Substitutions in a nanobody against RelE

The target is the bacterial addiction module toxin RelE: MTNIKPSTYQIKLAATCKKSLKKLSDSDKEAFKIVVEKLINDEVLDAKYNDHRLIGNLKDFRECHIKPDLLLIYQKRADELVLYCLDVGSHSKLFGR

The starting nanobody, numbered sequentially along the chain, is: QVQLVESGGGLVQPGRSLRLSCAASGYKLDDDQLAWYRQAPGKQRELVASILVLELTLYADSVKGRFTISRDNGKNTVYLQMNSLKPEDTAVYYCNVGRKDYWGQGTQVTVSS

This is the structural model for those sequences.
Amino acid sequence: MTNIKPSTYQIKLAATCKKSLKKLSDSDKEAFKIVVEKLINDEVLDAKYNDHRLIGNLKDFRECHIKPDLLLIYQKRADELVLYCLDVGSHSKLFGR
Amino acid sequence: QVQLVESGGGLVQPGRSLRLSCAASGYKLDDDQLAWYRQAPGKQRELVASILVLELTLYADSVKGRFTISRDNGKNTVYLQMNSLKPEDTAVYYCNVGRKDYWGQGTQVTVSS
């Protein structure tokens, strides 16, 4: 029996993520695109992206390092086939409150 | 009153190209996330291509390098250029504006010898 290829995830951006994405340089936007395309196609991220679960209030979210100081906070909702992007930015922007 | 109308589908031989159009009326395409989806018989609807904010485009692996999503704000239209078509691309293609309630009726693409 041939396996059916998995469906590609939809992308939803939180309002904060849309604002952050608009402010990124062209280089950072391209890096974001590369990682998000891997995620919507359900690829396992390479070790260099340091993809891991968050703790505390964000325990249902993951963080990956698009670049050493360009982080993506996201969640895969497999039951809805949605990749939810909460925010993107530097560590200090995302966590320096 | 918002309508999305897909067109450009048809029956084509493998390796050929088609260009799908999605004309919007009653609504001006702006910063909205735009997408093309497809659904083959017996399968779930899947994302094919999307334009996120600005000009950031994303593609499913199965179409990457062969399909191109674009838009023409002057014509209030979204396009999907489909090159090097394969039998597995056979499906009904739907466009979607970032609001989940706005879907077109679909256009059939059949790739067969």
């Amino acid at each position: 029996m041939t396996n059916i290829k998995p469906s590609t995830y939809q992308i939803k951006l939180a309002a904060t993520c849309k604002k952050s994405l608009k402010k990124l340089s062209d280089s950072d936007k391209e890096a974001f695109k590369i990682v998000v395309e891997k995620l919507i196609n359900d690829e396992v991220l390479d070790a260099k992206y340091n993809d891991h679960r968050l703790i505390g209030n964000l325990k249902d979210f993951r963080e990956c390092h698009i670049k050493p100081d360009l982080l993506l906070i996201y969640q895969k909702r497999a039951d809805e086939l949605v990749l939810y992007c909460l925010d993107v930015g530097s560590h200090s922007k995302l966590f320096g409150r | 009153q918002v309508q999305l109308v897909e067109s450009g589908g048809g029956l084509v031989q493998p390796g050929r190209s088609l260009r799908l159009s999605c004309a919007a009326s009653g609504y001006k395409l702006d910063d909205d996330q735009l997408a093309w989806y497809r659904q083959a018989p017996g399968k779930q609807r899947e994302l094919v291509a999307s334009i996120l904010v600005l000009e950031l485009t994303l593609y499913a692996d199965s179409v990457k390098g062969r399909f191109t999503i674009s838009r023409d704000n002057g014509k209030n239209t979204v396009y999907l250029q489909m090159n090097s078509l394969k039998p597995e691309d056979t499906a009904v293609y739907y466009c979607n504006v970032g609001r989940k309630d706005y879907w077109g009726q679909g256009t059939q693409v059949t790739v067969s010898s």

All structures and outcomes here are computed rather than measured, and may not reflect real binding.

1. The starting design is the first reference, the design each mutant is built from and compared with. Leucine 56 to valine shortens a CDR2 side chain resting against target Leu21, Lys29, Phe32 and Lys33. The mutant is predicted to perform worse than the reference. It has no reliable placement on RelE, perhaps because this version of the interface depends on leucine's reach.

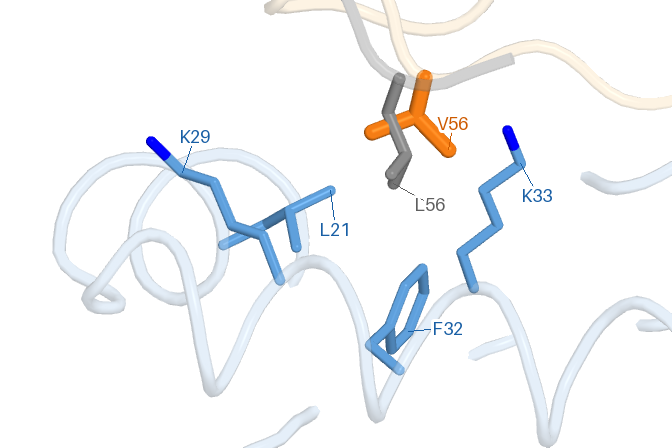
Leucine 56 to valine near target Leu21, Lys29, Phe32 and Lys33, with the old side chain gray, the new one orange and target residues blue. Here and below, any dashes link polar atoms that lie close in one sampled model; a bond that most other predictions lack is treated as absent in the text.

2. Glutamine 33 to valine replaces a CDR1 residue that hydrogen-bonds to the backbone of target Ile11. The substitution produces a predicted gain in binding, and the mutant becomes the reference. Val33 packs against target Leu13, and the nanobody shifts. Binder Tyr37 loses target Gln10 and binder Leu58 loses target Ile11, while binder Asp61 moves away from the like-charged target Glu43. The nonpolar contact and reduced repulsion may outweigh the losses.

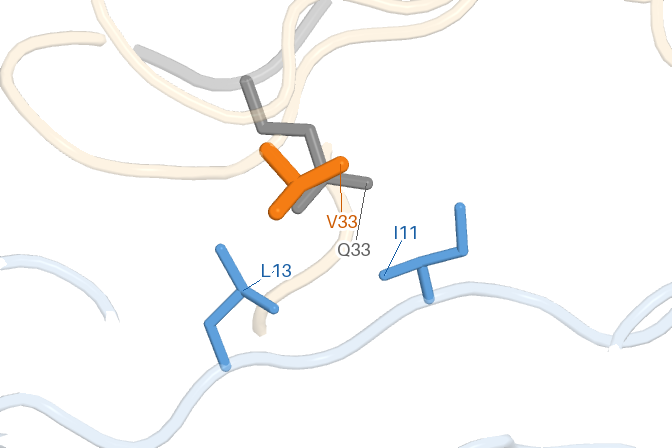
Glutamine 33 to valine, with target Ile11 and Leu13.

3. Glycine 98 to valine adds a side chain in CDR3, where the glycine only grazes target Ile11 and Lys12. The mutant is a far worse predicted binder than the reference. Its position on the target is uncertain. With its present neighbors, the loop may not accommodate a branched residue.

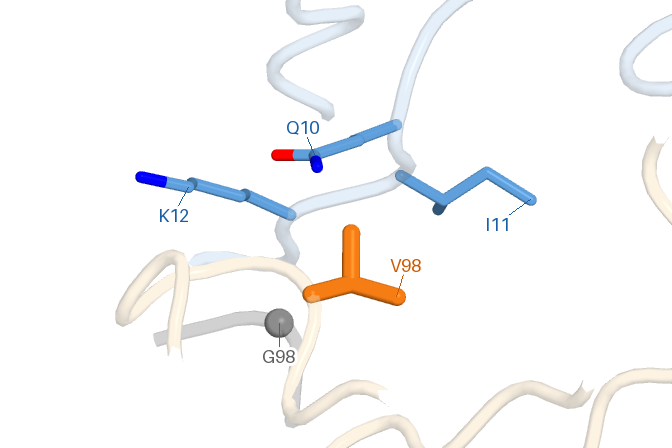
Glycine 98 to valine, overlaid on the reference pose beside target Gln10, Ile11 and Lys12.

4. This mutant combines aspartate 31 to glutamate, leucine 52 to methionine and glycine 98 to tyrosine. In CDR1, Asp31 makes a salt bridge with target Lys22 and a backbone hydrogen bond to target Lys18. Leu52 in CDR2 lies against target Ile11, which Gly98 skims. Together the substitutions seem to strongly disfavor complex formation. No dependable complex emerges, so preserving the charge at 31 is not enough here, though any of the three could be responsible.

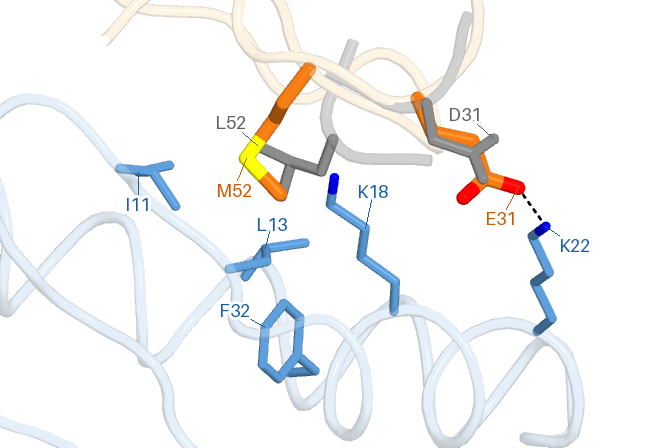
Aspartate 31 to glutamate and leucine 52 to methionine, with target Ile11, Lys18, Lys22 and Phe32.

5. Aspartate 31 to glutamine puts a longer, neutral side chain opposite target Lys18 and Lys22. The mutant is predicted to perform far worse than the reference. The model cannot settle on a pose. Glutamine can hydrogen-bond but cannot form a salt bridge, which suggests that the charge pairing helps anchor CDR1.

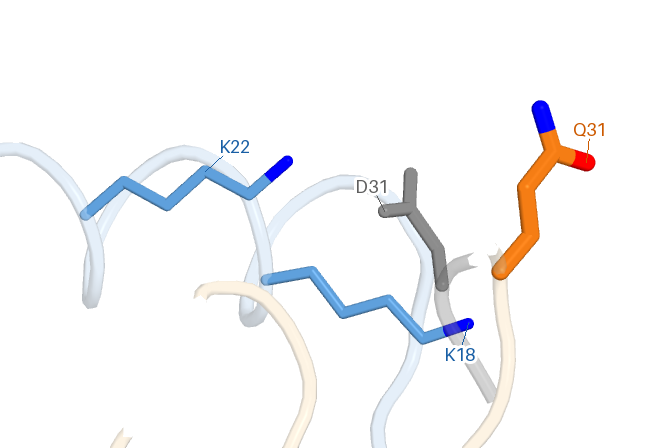
Aspartate 31 to glutamine, overlaid on the reference pose near target Lys18 and Lys22.

6. Aspartate 31 to tyrosine comes with leucine 56 to tryptophan and glycine 98 to serine. Asp31 engages target Lys18 and Lys22, Leu56 meets target Lys29, Phe32 and Lys33, and Gly98 borders target Ile11 and Lys12. The combination produces a large predicted loss in binding. The pose is unresolved. Losing the acid could be sufficient, so the other two substitutions cannot be judged.

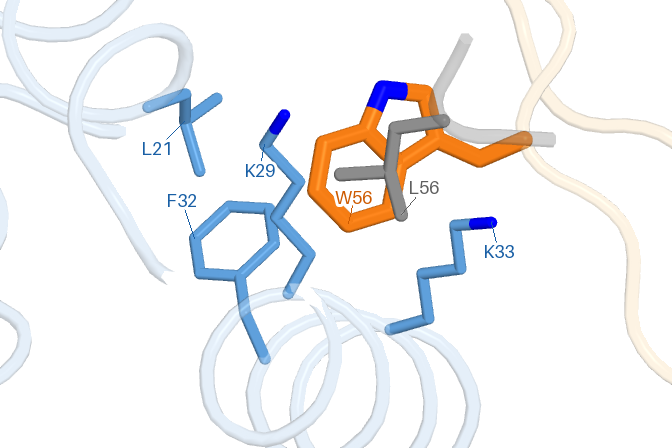
Leucine 56 to tryptophan, with target Leu21, Lys29, Phe32 and Lys33.

7. The substitutions are valine 33 to methionine, valine 53 to phenylalanine and tyrosine 59 to serine. Val33 touches target Leu13. In CDR2, Val53 sits against target Lys18, Leu21 and Lys22, and Tyr59 brushes target Glu37. The mutant is expected to be a much worse binder than the reference. It docks unreliably, possibly because larger side chains crowd the sites that the two valines fill.

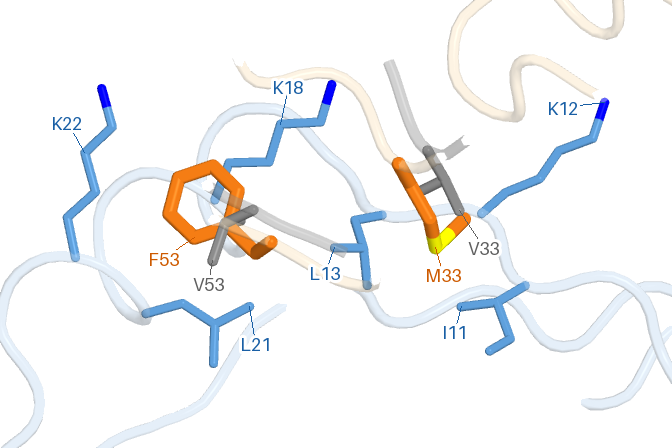
Valine 53 to phenylalanine and valine 33 to methionine, with target Leu13, Lys18, Leu21 and Lys22.

8. Valine 53 to tyrosine, leucine 58 to arginine and tyrosine 59 to leucine all fall in CDR2. Val53 contacts target Lys18, Leu21 and Lys22, Leu58 contacts target Lys33, and Tyr59 just reaches target Glu37. Relative to the reference, the set seems to disfavor complex formation. No trustworthy pose results. Bulk at 53, or a positive charge beside target Lys33, could contribute.

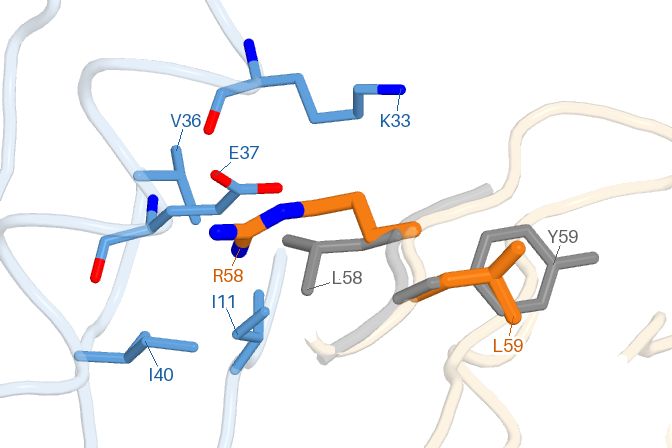
Leucine 58 to arginine and tyrosine 59 to leucine, overlaid on the reference pose near target Lys33, Val36 and Glu37.

9. This mutant carries aspartate 32 to tryptophan, valine 53 to glutamate and aspartate 101 to leucine. Val53 packs on target Lys18, Leu21 and Lys22, while Asp32 (CDR1) and Asp101 (CDR3) make marginal contact with target Lys18 and Gln10, respectively. It is predicted to perform worse than the reference. Its placement is unclear. Glutamate might seem suited to the lysines, but their hydrocarbon stems and target Leu21 may prefer a nonpolar partner.

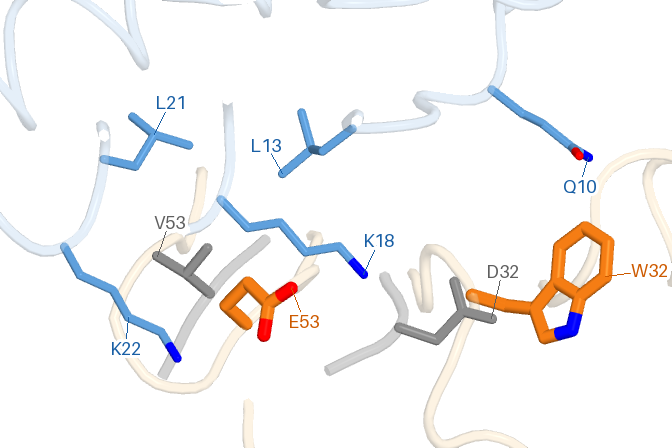
Valine 53 to glutamate and aspartate 32 to tryptophan, with target Lys18, Leu21 and Lys22.

10. The substitutions are leucine 58 to histidine, asparagine 96 to histidine and aspartate 101 to histidine. Leu58 leans on target Lys33, and the two CDR3 residues lightly touch target Gln10. They produce a large predicted loss in binding. There is no convincing pose. A polar ring may replace leucine poorly, but its effect is not isolated.

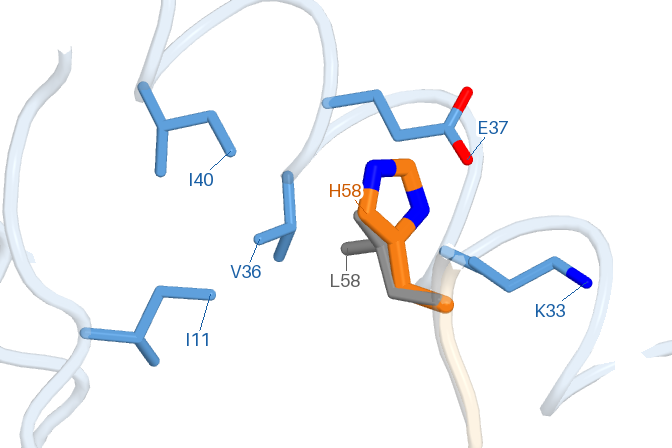
Leucine 58 to histidine, overlaid on the reference pose near target Ile11, Lys33, Val36 and Glu37.

11. Leucine 34 to valine alters a CDR1 residue with no persistent target contact. The mutant is a worse predicted binder than the reference. Its pose is uncertain, and the contacts do not explain why. Leu34 may support the loop from within.

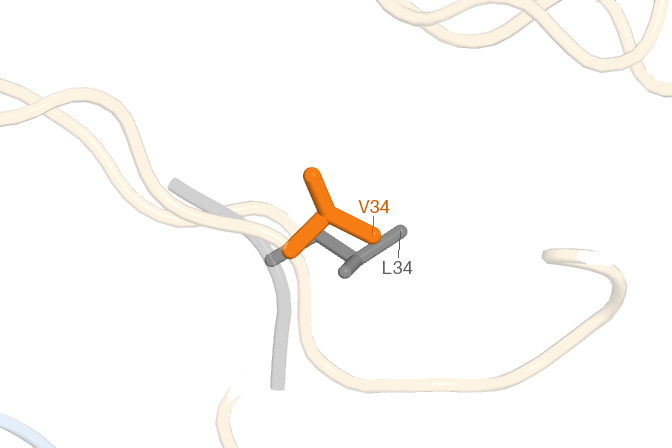
Leucine 34 to valine, with no target residue near enough to show.

12. Valine 33 to tyrosine joins threonine 57 to asparagine and glycine 98 to tryptophan. Val33 rests on target Leu13, Thr57 in CDR2 has a backbone hydrogen bond to target Lys33, and Gly98 skirts target Ile11 and Lys12. The set seems to strongly disfavor complex formation. No clear arrangement is found, perhaps because two large rings cannot fit along this target strand.

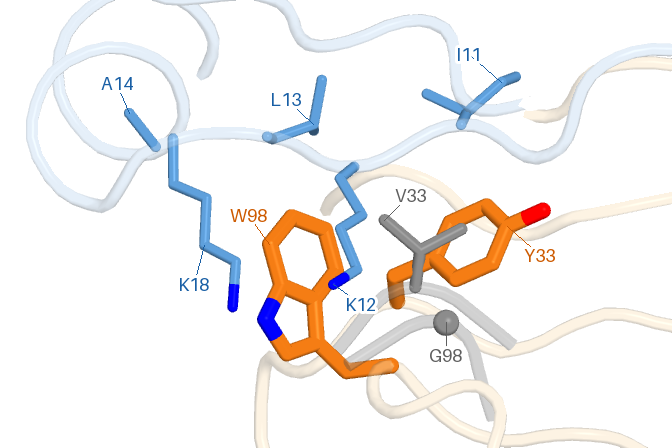
Glycine 98 to tryptophan and valine 33 to tyrosine, with target Ile11, Lys12 and Leu13.

13. This mutant combines leucine 54 to isoleucine, glycine 98 to valine and arginine 99 to glutamine. Leu54 in CDR2 has no lasting contact, Gly98 grazes target Ile11 and Lys12, and Arg99 in CDR3 makes a backbone hydrogen bond to target Lys12. The mutant is predicted to perform far better and becomes the reference. Ile54 packs on target Lys22, and Val98 on target Gln10 and Lys12. Gln99 lies against target Lys12 and hydrogen-bonds to the backbone of target Leu13. The pose shifts, bringing binder Tyr37, Leu47 and Ser50 onto target Gln10, while binder Asp31 loses its hydrogen bond and binder Val53 its packing with target Lys18. Val98 was unfavorable alone, so its effect depends on the accompanying substitutions. Removing a positive charge near target Lys12 may help.

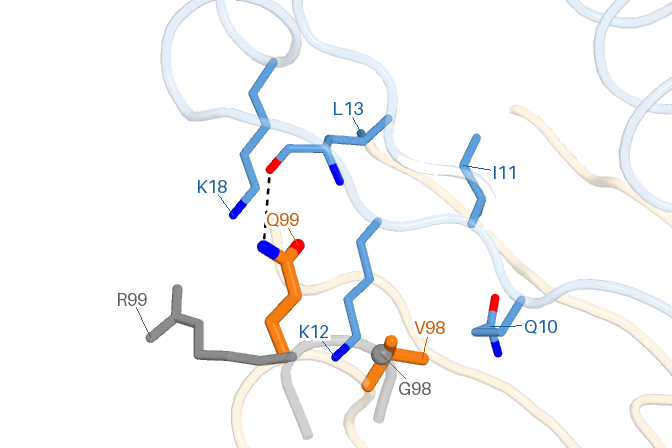
Glycine 98 to valine and arginine 99 to glutamine, with target Gln10, Lys12 and Leu13.

14. Glutamate 55 to aspartate, leucine 56 to valine and threonine 57 to alanine shorten three consecutive CDR2 residues. Glu55 has no regular contact, Leu56 covers target Lys29, Phe32 and Lys33, and Thr57 bonds through its backbone to target Lys33. They produce a large predicted gain in binding, making this the reference. Asp55 stays free, Val56 touches only target Lys33, and Ala57 keeps the backbone bond. Binder Leu52 gains target Phe32, and binder Asp31 and Val53 recover their contacts with target Lys18. The trimmed loop may seat more closely, in a setting that tolerates the valine disfavored in mutant 1.

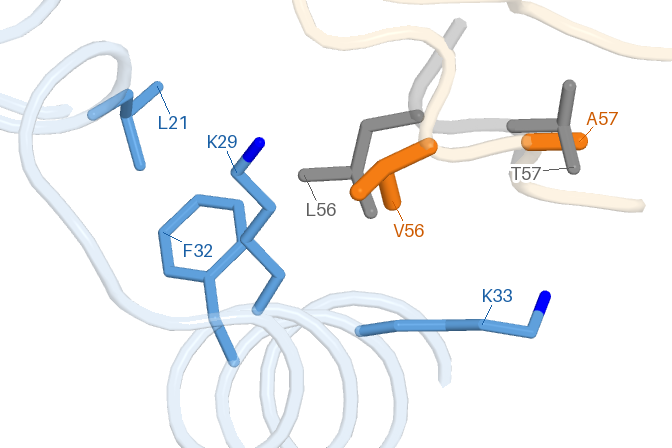
Leucine 56 to valine and threonine 57 to alanine, with target Lys29, Phe32 and Lys33.

15. The substitutions are serine 50 to tyrosine, tyrosine 59 to serine and valine 98 to alanine. Ser50 in CDR2 hydrogen-bonds to target Gln10, Tyr59 makes backbone hydrogen bonds to target Glu37 and Asn41, and Val98 packs on target Gln10 and Lys12. The mutant is a far worse predicted binder than the reference. Its pose is undetermined. Crowding at 50 and lost packing at 98 could both disturb the contacts around target Gln10.

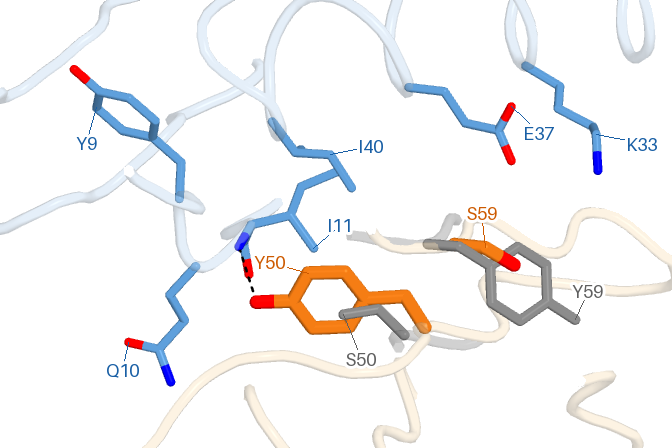
Tyrosine 59 to serine and serine 50 to tyrosine, with target Gln10, Ile11 and Glu37.

16. Aspartate 31 to alanine removes an acid that now forms salt bridges with both target Lys18 and Lys22, alongside its backbone bond to the former. The substitution seems to strongly disfavor complex formation. Ala31 only brushes target Lys18, binder Val53 loses that lysine, and binder Gln99 stops packing on target Lys12. The aspartate probably holds neighboring contacts in place as well as pairing charges.

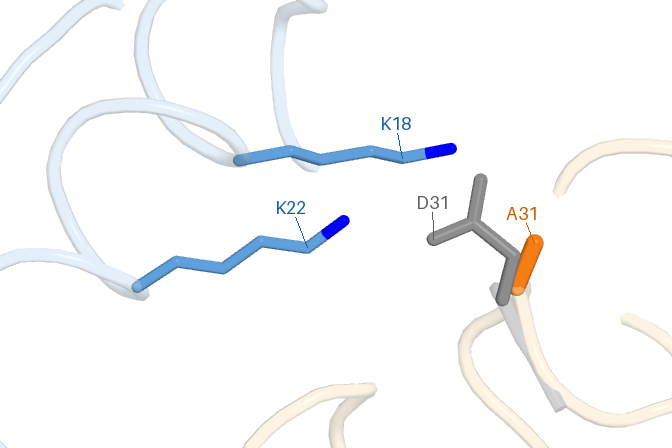
Aspartate 31 to alanine, with target Lys18 and Lys22.

The best design is mutant 14, which also carries the substitutions of mutants 2 and 13. It has a confidently modelled interface and is predicted to bind far better than the start.

Its sequence is: QVQLVESGGGLVQPGRSLRLSCAASGYKLDDDVLAWYRQAPGKQRELVASILVIDVALYADSVKGRFTISRDNGKNTVYLQMNSLKPEDTAVYYCNVVQKDYWGQGTQVTVSS

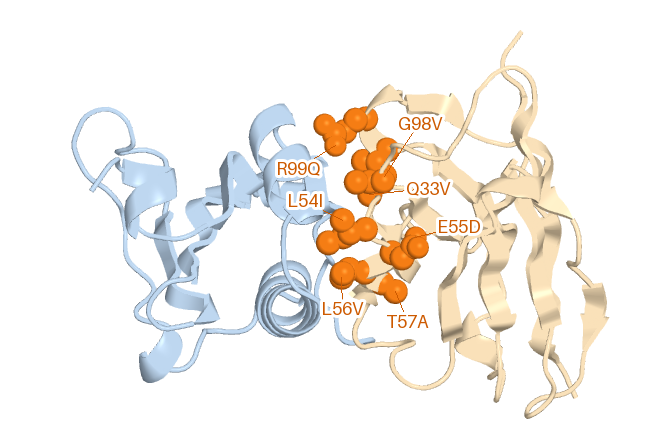
The final complex, with the target pale blue, the binder pale orange and side chains that differ from the start as orange spheres.

The predictions favor an aspartate at binder position 31, facing target Lys18 and Lys22. Along the target strand from Gln10 to Leu13, they favor compact nonpolar Val33, Val98 accompanied by neutral Gln99, and hydrogen bonds from Tyr37 and Ser50.

Against the target helices, the preferred CDR2 is aliphatic, with Leu52, Val53, Ile54, Val56 and Leu58 covering hydrophobic residues and lysine stems. Backbone bonds from binder Ala57 and Tyr59, and a salt bridge from framework Lys64 to target Glu37, extend the interface.

The predictions argue against neutralizing binder position 31 or shortening Leu34. Large aromatics at 33, 50, 53, 56 and 98 also fare poorly, although only combinations test them. Valines at 56 and 98 are each disfavored alone in earlier references, so they are best adopted with their accompanying substitutions.